Client: The target is glyoxalase: MPRPSHFEMPVDDPARAESFYRDVFGWTVQSFDGAPSYYGMVTTGPDSEPGINGGFFKRSADSVTSVTVSVESIEETLEKITAAGGSVVLGKSPIPSMGWFATCKDTEGNTFGLFTEDTAAG

The starting antibody Fv, with heavy (HC) and light (LC) chains each numbered sequentially, is: VH: QVQLVESGGGVVQPGRSLRLSCAASGFTFKKYPMHWVRQAPGKGLEWVAVIEAGTGKTYSVDSVKGRFTISRDNSKNTLFLQMNSLRAEDTAVYYCAKTWFMFSQRGAIDVWGQGTTVTVSS VL: QSVLTQPPSVSAAPGQKVTISCSGSSSNIGAYGASWYQQLPGTAPKLLIYDNNVRASGIPDRFSGSKSGTSTTLGITGLQTGDEADYYCGTVDNSLGTAVFGGGTKLTVL

Consultant: Every structure and binding outcome here is predicted rather than measured.

Client: With HC Met102→Phe, is binding to the target tightened or loosened?

Consultant: Seemingly neither, in the prediction, so the starting design remains the parent. In CDR-H3, methionine lies against target Phe32, Tyr39 and Ile95. Phenylalanine also reaches Met41 and Met98, but covering more of this hydrophobic patch brings no evident benefit.

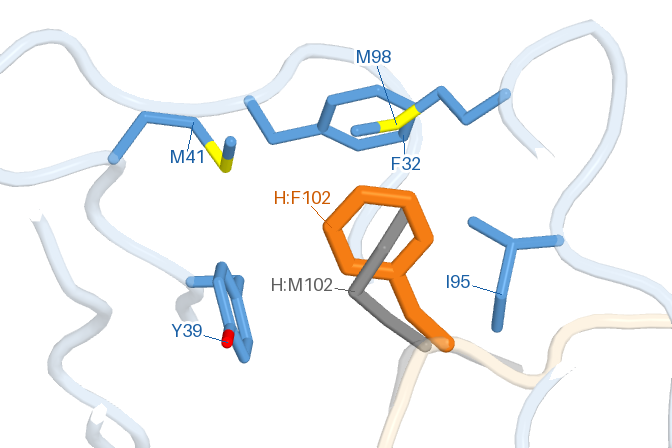
HC Met102→Phe, old side chain gray and new orange, with target Phe32, Tyr39, Met41, Ile95 and Met98 in blue. These views use one predicted model apiece and draw its polar contacts as dashes; some don't hold up in repeat predictions, and the text doesn't count them.

Client: How does HC Phe103→Gly fare compared with the parent?

Consultant: It is predicted to fare worse, so phenylalanine stays. This CDR-H3 ring nestles among target His6, Glu8, Tyr39, Met41, Ile95, Met98, Phe101 and Phe115. Glycine only grazes that largely hydrophobic pocket, probably leaving a cavity, and HC Trp100 slips off target Gly34 and Pro36.

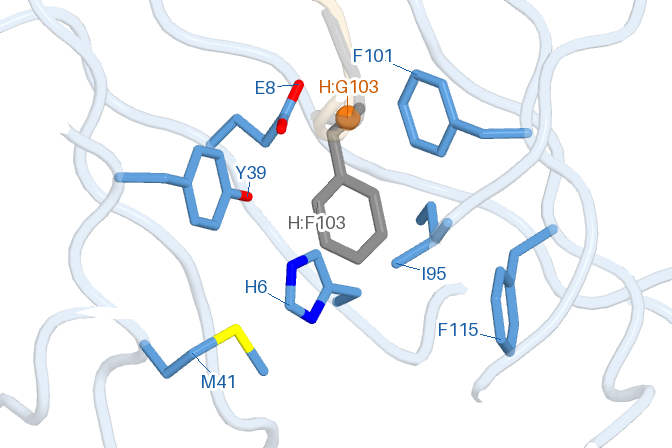
HC Phe103→Gly with target His6, Glu8, Tyr39, Met41, Ile95, Phe101 and Phe115.

Client: Should HC Glu52→Trp + LC Ala31→Ile go into affinity maturation?

Consultant: Yes; the pair seems to boost predicted binding and gives the new parent. In CDR-H2, glutamate hardly reaches target Gly122, whereas tryptophan rests against both Gly122 and Pro94. The CDR-L1 isoleucine only brushes target Val89 and Leu90, and HC Arg106 loses its salt bridge to target Asp62. An aromatic face against proline plausibly helps, but neither mutation is tested alone.

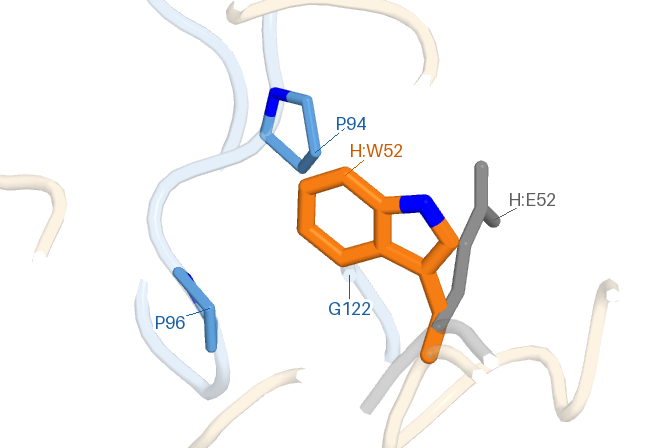
HC Glu52→Trp with target Pro94, Pro96 and Gly122.

Client: Characterise the binding outcome of LC Ser95→Thr.

Consultant: Predicted binding is unchanged, and serine stays. Either residue at this CDR-L3 position hydrogen-bonds to the backbone of target Lys92, so the extra methyl group appears to add little.

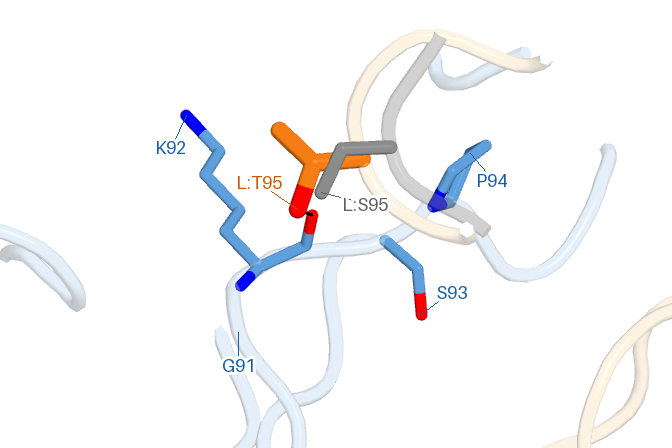
LC Ser95→Thr with target Gly91, Lys92, Ser93 and Pro94.

Client: Does LC Asn53→Asp represent an improvement in binding?

Consultant: Yes, a predicted improvement, and it is carried forward. The contacts don't explain it: this CDR-L2 residue still meets target Ser60 and hydrogen-bonds to the Ala61 backbone, with less packing against Ala61. The negative charge may suit nearby target Lys58 and Arg59, though no salt bridge to them appears.

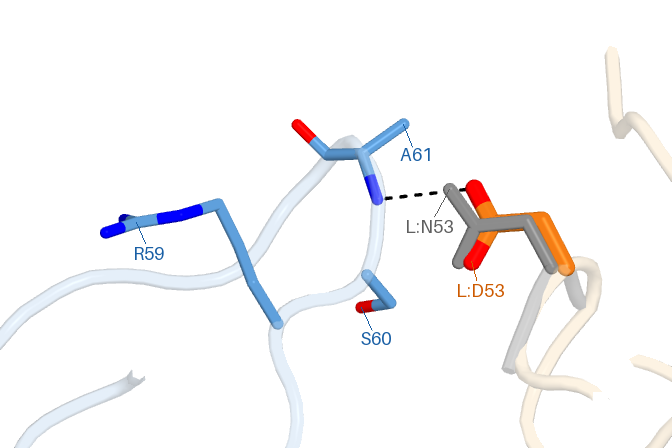
LC Asn53→Asp with target Arg59, Ser60 and Ala61.

Client: Summarise the binding consequence of HC Ser104→Ile + LC Asp51→Glu.

Consultant: Greatly reduced binding is predicted, so the parent stands. In CDR-H3, Ser104 hydrogen-bonds to target Glu8 through both backbone and side chain, and lies against target Phe101. Isoleucine makes no lasting contact, and the binder shifts on the target. LC position 51 only skims target Ser60 either way. Trading a hydroxyl for a branched hydrocarbon beside a carboxylate is the likelier cause, though this round cannot separate the mutations.

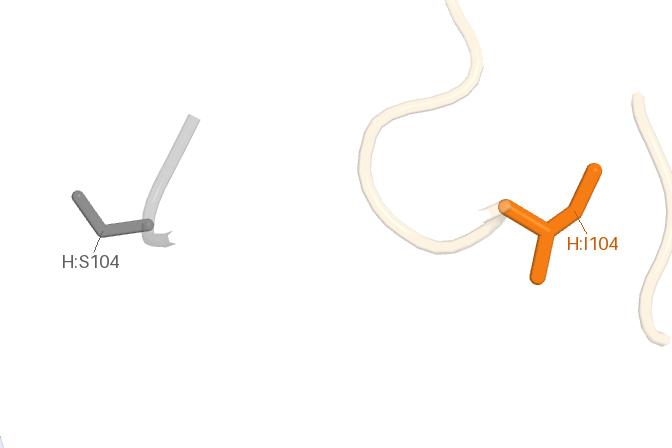
HC Ser104→Ile, with the old binder laid onto the new pose.

Client: With HC Ala53→Tyr + LC Tyr50→Glu + LC Asp53→Asn + LC Val54→Tyr, is binding tightened or loosened?

Consultant: Greatly loosened, by the look of the prediction, and none is kept. HC Tyr53 gains contact with target Pro96, Ala121 and Gly122. However, the LC framework's Tyr50 ring, which covered target Pro36 and Ser37, gives way to a hydrogen bond to Ser37. LC Asn53 lacks the bond to target Ala61, and LC Tyr54 keeps target Lys58 but loses Ser60. Together, the LC losses may outweigh the HC gain.

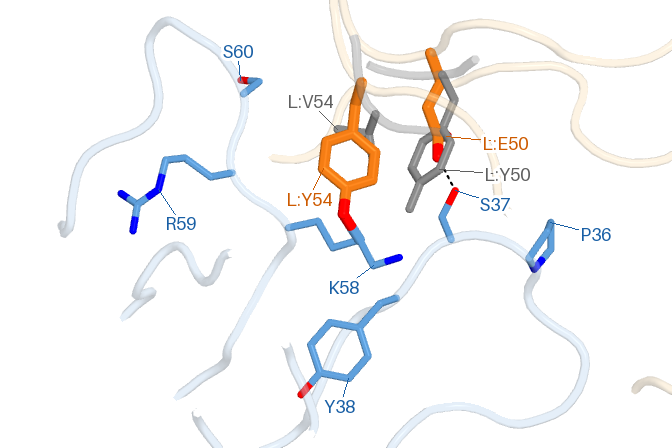
LC Val54→Tyr + LC Tyr50→Glu with target Pro36, Ser37, Tyr38, Lys58, Arg59 and Ser60.

Client: How does HC Lys31→Ser + HC Pro33→Leu + HC Trp100→Arg + HC Gln105→Asp fare against the parent?

Consultant: It fares far worse in the prediction and is dropped. It cannot be placed reliably on the target, so only the old contacts offer clues. HC Trp100 spreads across target Phe32, Gly34, Ala35, Pro36 and Tyr39, and HC Gln105 leans on target Phe57, while the CDR-H1 positions 31 and 33 are peripheral. Putting charges against those mostly nonpolar surfaces is a plausible cause.

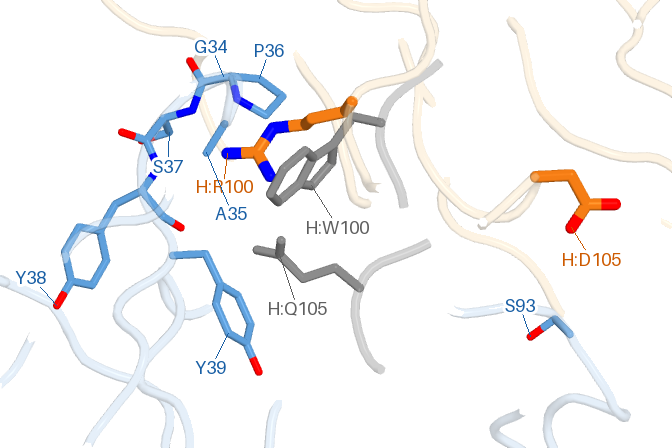
HC Trp100→Arg + HC Gln105→Asp, laid onto the parent's pose, with target Gly34 through Tyr39 and Ser93.

Client: Should LC Asp53→Tyr go into affinity maturation?

Consultant: No; it seems to undermine predicted binding, so aspartate stays. Tyrosine lies along target Ser60, Ala61 and Asp62 but gives up the hydrogen bond to the Ala61 backbone, and LC Val54 loses touch with target Ser60. This polar loop apparently prefers a small acidic partner to a broad ring.

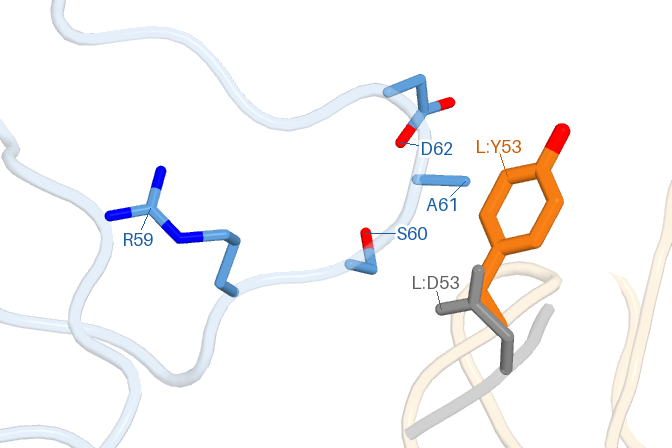
LC Asp53→Tyr with target Arg59, Ser60, Ala61 and Asp62.

Client: Characterise the binding outcome of HC Met102→Asp + LC Asp53→Leu.

Consultant: Severely impaired binding is predicted, and the parent stands. No trustworthy bound arrangement emerges, but both swaps look mismatched. Aspartate puts a charge where methionine met target Phe32 and Tyr39, while leucine's side chain cannot hydrogen-bond to the target loop at Ala61. Either or both could be responsible.

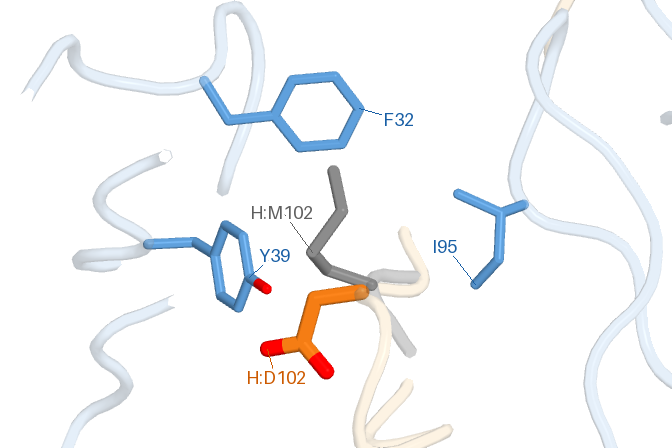
HC Met102→Asp with target Phe32, Tyr39 and Ile95.

Client: Does HC Lys31→Ser + LC Ile31→Leu represent an improvement?

Consultant: No; modelled binding is neither better nor worse, so neither is adopted. Serine settles against target Pro96 and hydrogen-bonds to Ser97, both of which lysine merely skirted. Leucine, like isoleucine, just brushes target Val89 and Leu90. Hydrogen bonds from HC Tyr32 to target Asp33 and from HC Thr55 to target Gly122 disappear, perhaps cancelling the gain.

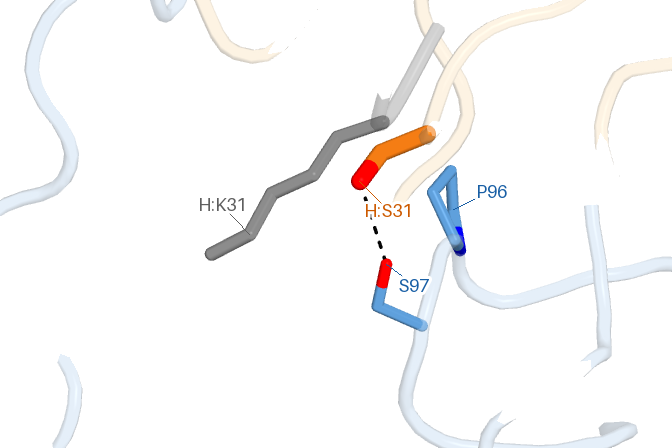
HC Lys31→Ser with target Pro96 and Ser97.

Client: Summarise the binding consequence of HC Met102→Gly + HC Ser104→Gly.

Consultant: Reduced binding is expected, and the parent is kept. Position 102 gives up its hold on target Phe32 and Tyr39, and position 104 its hydrogen bonds to target Glu8, leaving only faint contacts at both. The glycines may also make CDR-H3 more flexible and costlier to order on binding.

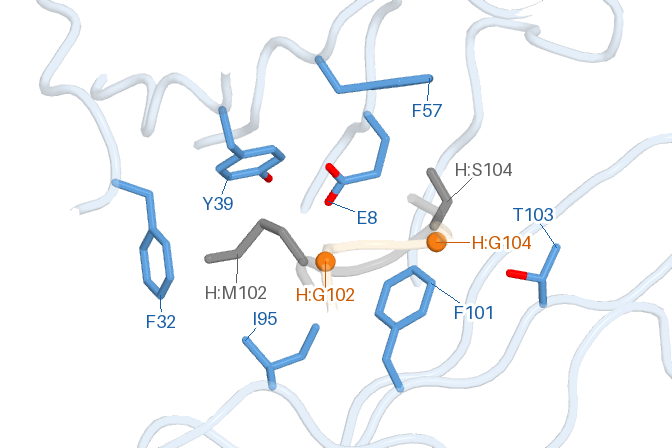
HC Met102→Gly + HC Ser104→Gly with target Glu8, Phe32, Tyr39, Phe57, Ile95, Phe101 and Thr103.

Client: With HC Trp52→Leu + LC Tyr50→Ile + LC Asp53→Asn + LC Ser57→Thr, is binding tightened or loosened?

Consultant: Loosened, going by the prediction, so these are set aside. HC Leu52 loses tryptophan's contact with target Pro94 and Gly122, and LC Ile50 scarcely reaches target Pro36 and Ser37. LC Asn53 retains its contacts but undoes an earlier gain, while LC Thr57 still bonds to the target Pro36 backbone and adds Ala35. Removing aromatic rings from target prolines probably contributes, though the blame cannot be apportioned.

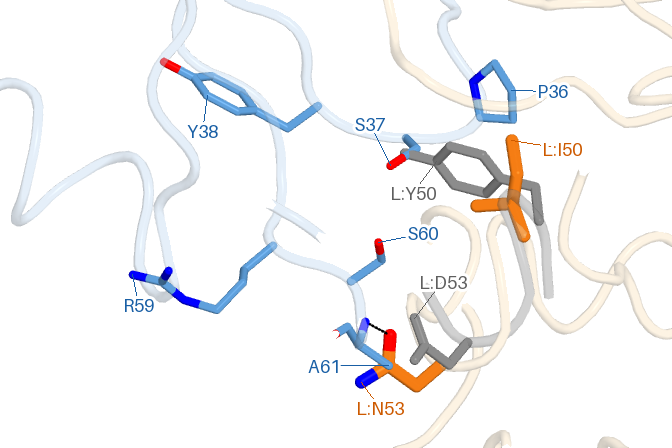
LC Asp53→Asn + LC Tyr50→Ile with target Pro36, Ser37, Tyr38, Arg59, Ser60 and Ala61.

Client: How does HC Met102→Trp + HC Ser104→Tyr + LC Ile31→Tyr + LC Tyr32→Pro fare against the parent?

Consultant: About equally, as computed, so the parent stays. HC Trp102 adds target Ile95, Pro96 and Met98 to its neighbours. HC Tyr104 still touches target Glu8 but hydrogen-bonds instead to Thr68 and the backbones of Val67 and Gly113, so a large residue can apparently fit here. LC Tyr31 remains marginal, and LC Pro32 loses target Leu90. That loss, with broken hydrogen bonds to target Asp33 and Gly122, may offset the gains.

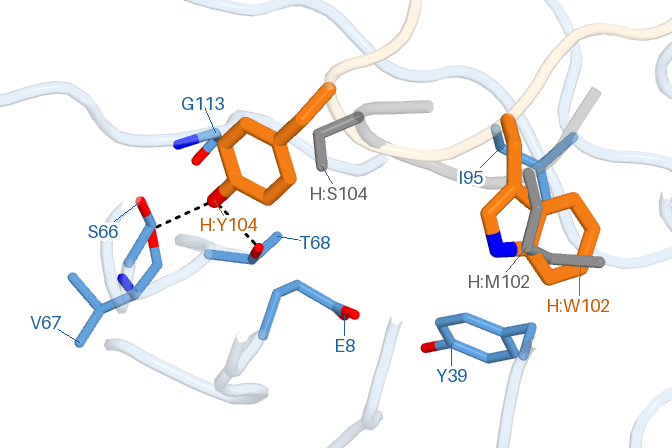
HC Ser104→Tyr + HC Met102→Trp with target Glu8, Tyr39, Ser66, Val67, Thr68, Ile95 and Gly113.

Client: Should HC Phe101→Val + HC Ala108→Val + LC Tyr32→Leu + LC Ala56→Pro go into affinity maturation?

Consultant: Yes; the set seems to boost predicted binding and is carried forward. In CDR-L2, Pro56 sits against target Pro36, which alanine only grazed. HC Val101 and Val108 lightly touch target Ser93 and Pro36 respectively, where their predecessors had no stable contact, and LC Leu32 eases away from target Leu90. Elsewhere, LC Asp51 gains a hydrogen bond to target Ser60, and HC Gln105 meets target Tyr39 as HC Met102 leaves it. Proline may help through packing and loop stiffening, but the credit belongs to the group.

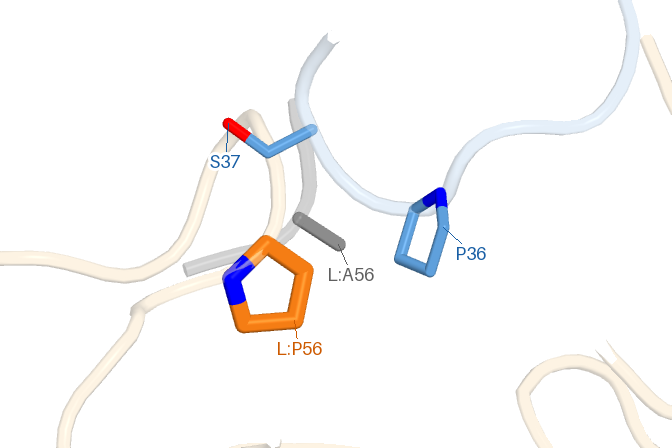
LC Ala56→Pro with target Pro36 and Ser37.

Client: Which design is best overall?

Consultant: The one carrying HC Glu52→Trp + HC Phe101→Val + HC Ala108→Val + LC Ala31→Ile + LC Tyr32→Leu + LC Asn53→Asp + LC Ala56→Pro. It is predicted to bind far better than the start, with a confidently modelled interface.

Its sequence is: VH: QVQLVESGGGVVQPGRSLRLSCAASGFTFKKYPMHWVRQAPGKGLEWVAVIWAGTGKTYSVDSVKGRFTISRDNSKNTLFLQMNSLRAEDTAVYYCAKTWVMFSQRGVIDVWGQGTTVTVSS VL: QSVLTQPPSVSAAPGQKVTISCSGSSSNIGILGASWYQQLPGTAPKLLIYDNDVRPSGIPDRFSGSKSGTSTTLGITGLQTGDEADYYCGTVDNSLGTAVFGGGTKLTVL

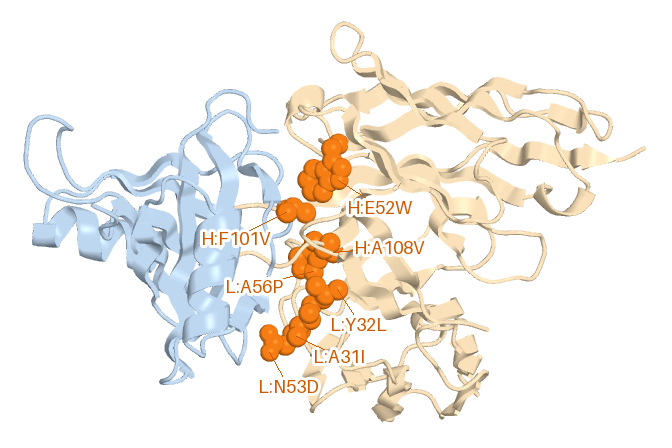
The whole final complex, target pale blue and binder pale orange, with side chains that differ from the start as orange spheres.

Client: What does this target want from a binder?

Consultant: The predictions favor a hydrophobic CDR-H3 core: HC Trp100 across the target's Phe32 to Tyr39 stretch, and HC Phe103 among target Tyr39, Met41, Ile95 and Met98. HC position 102 appears to want a sizeable nonpolar residue, with methionine sufficient. HC position 104 seems to need a hydrogen-bonding side chain near target Glu8: serine serves, and tyrosine is tolerated in combination.

Around that core, they favor rings against target prolines, with HC Trp52 on Pro94 and LC Tyr50 and Pro56 on Pro36, although that evidence comes from grouped mutations. The target's Ser60 to Asp62 loop takes charged partners in LC Asp51, LC Asp53 and HC Arg106. Of these, Asp53 has the clearest support, outperforming both asparagine and tyrosine in single swaps.

They argue against glycine at HC positions 102 to 104, charges at HC 100 or 102, and stripping the aromatic rings from those prolines. Bulk added just for more contact is also a poor bet, since larger side chains often touch more of this target without improving predicted binding.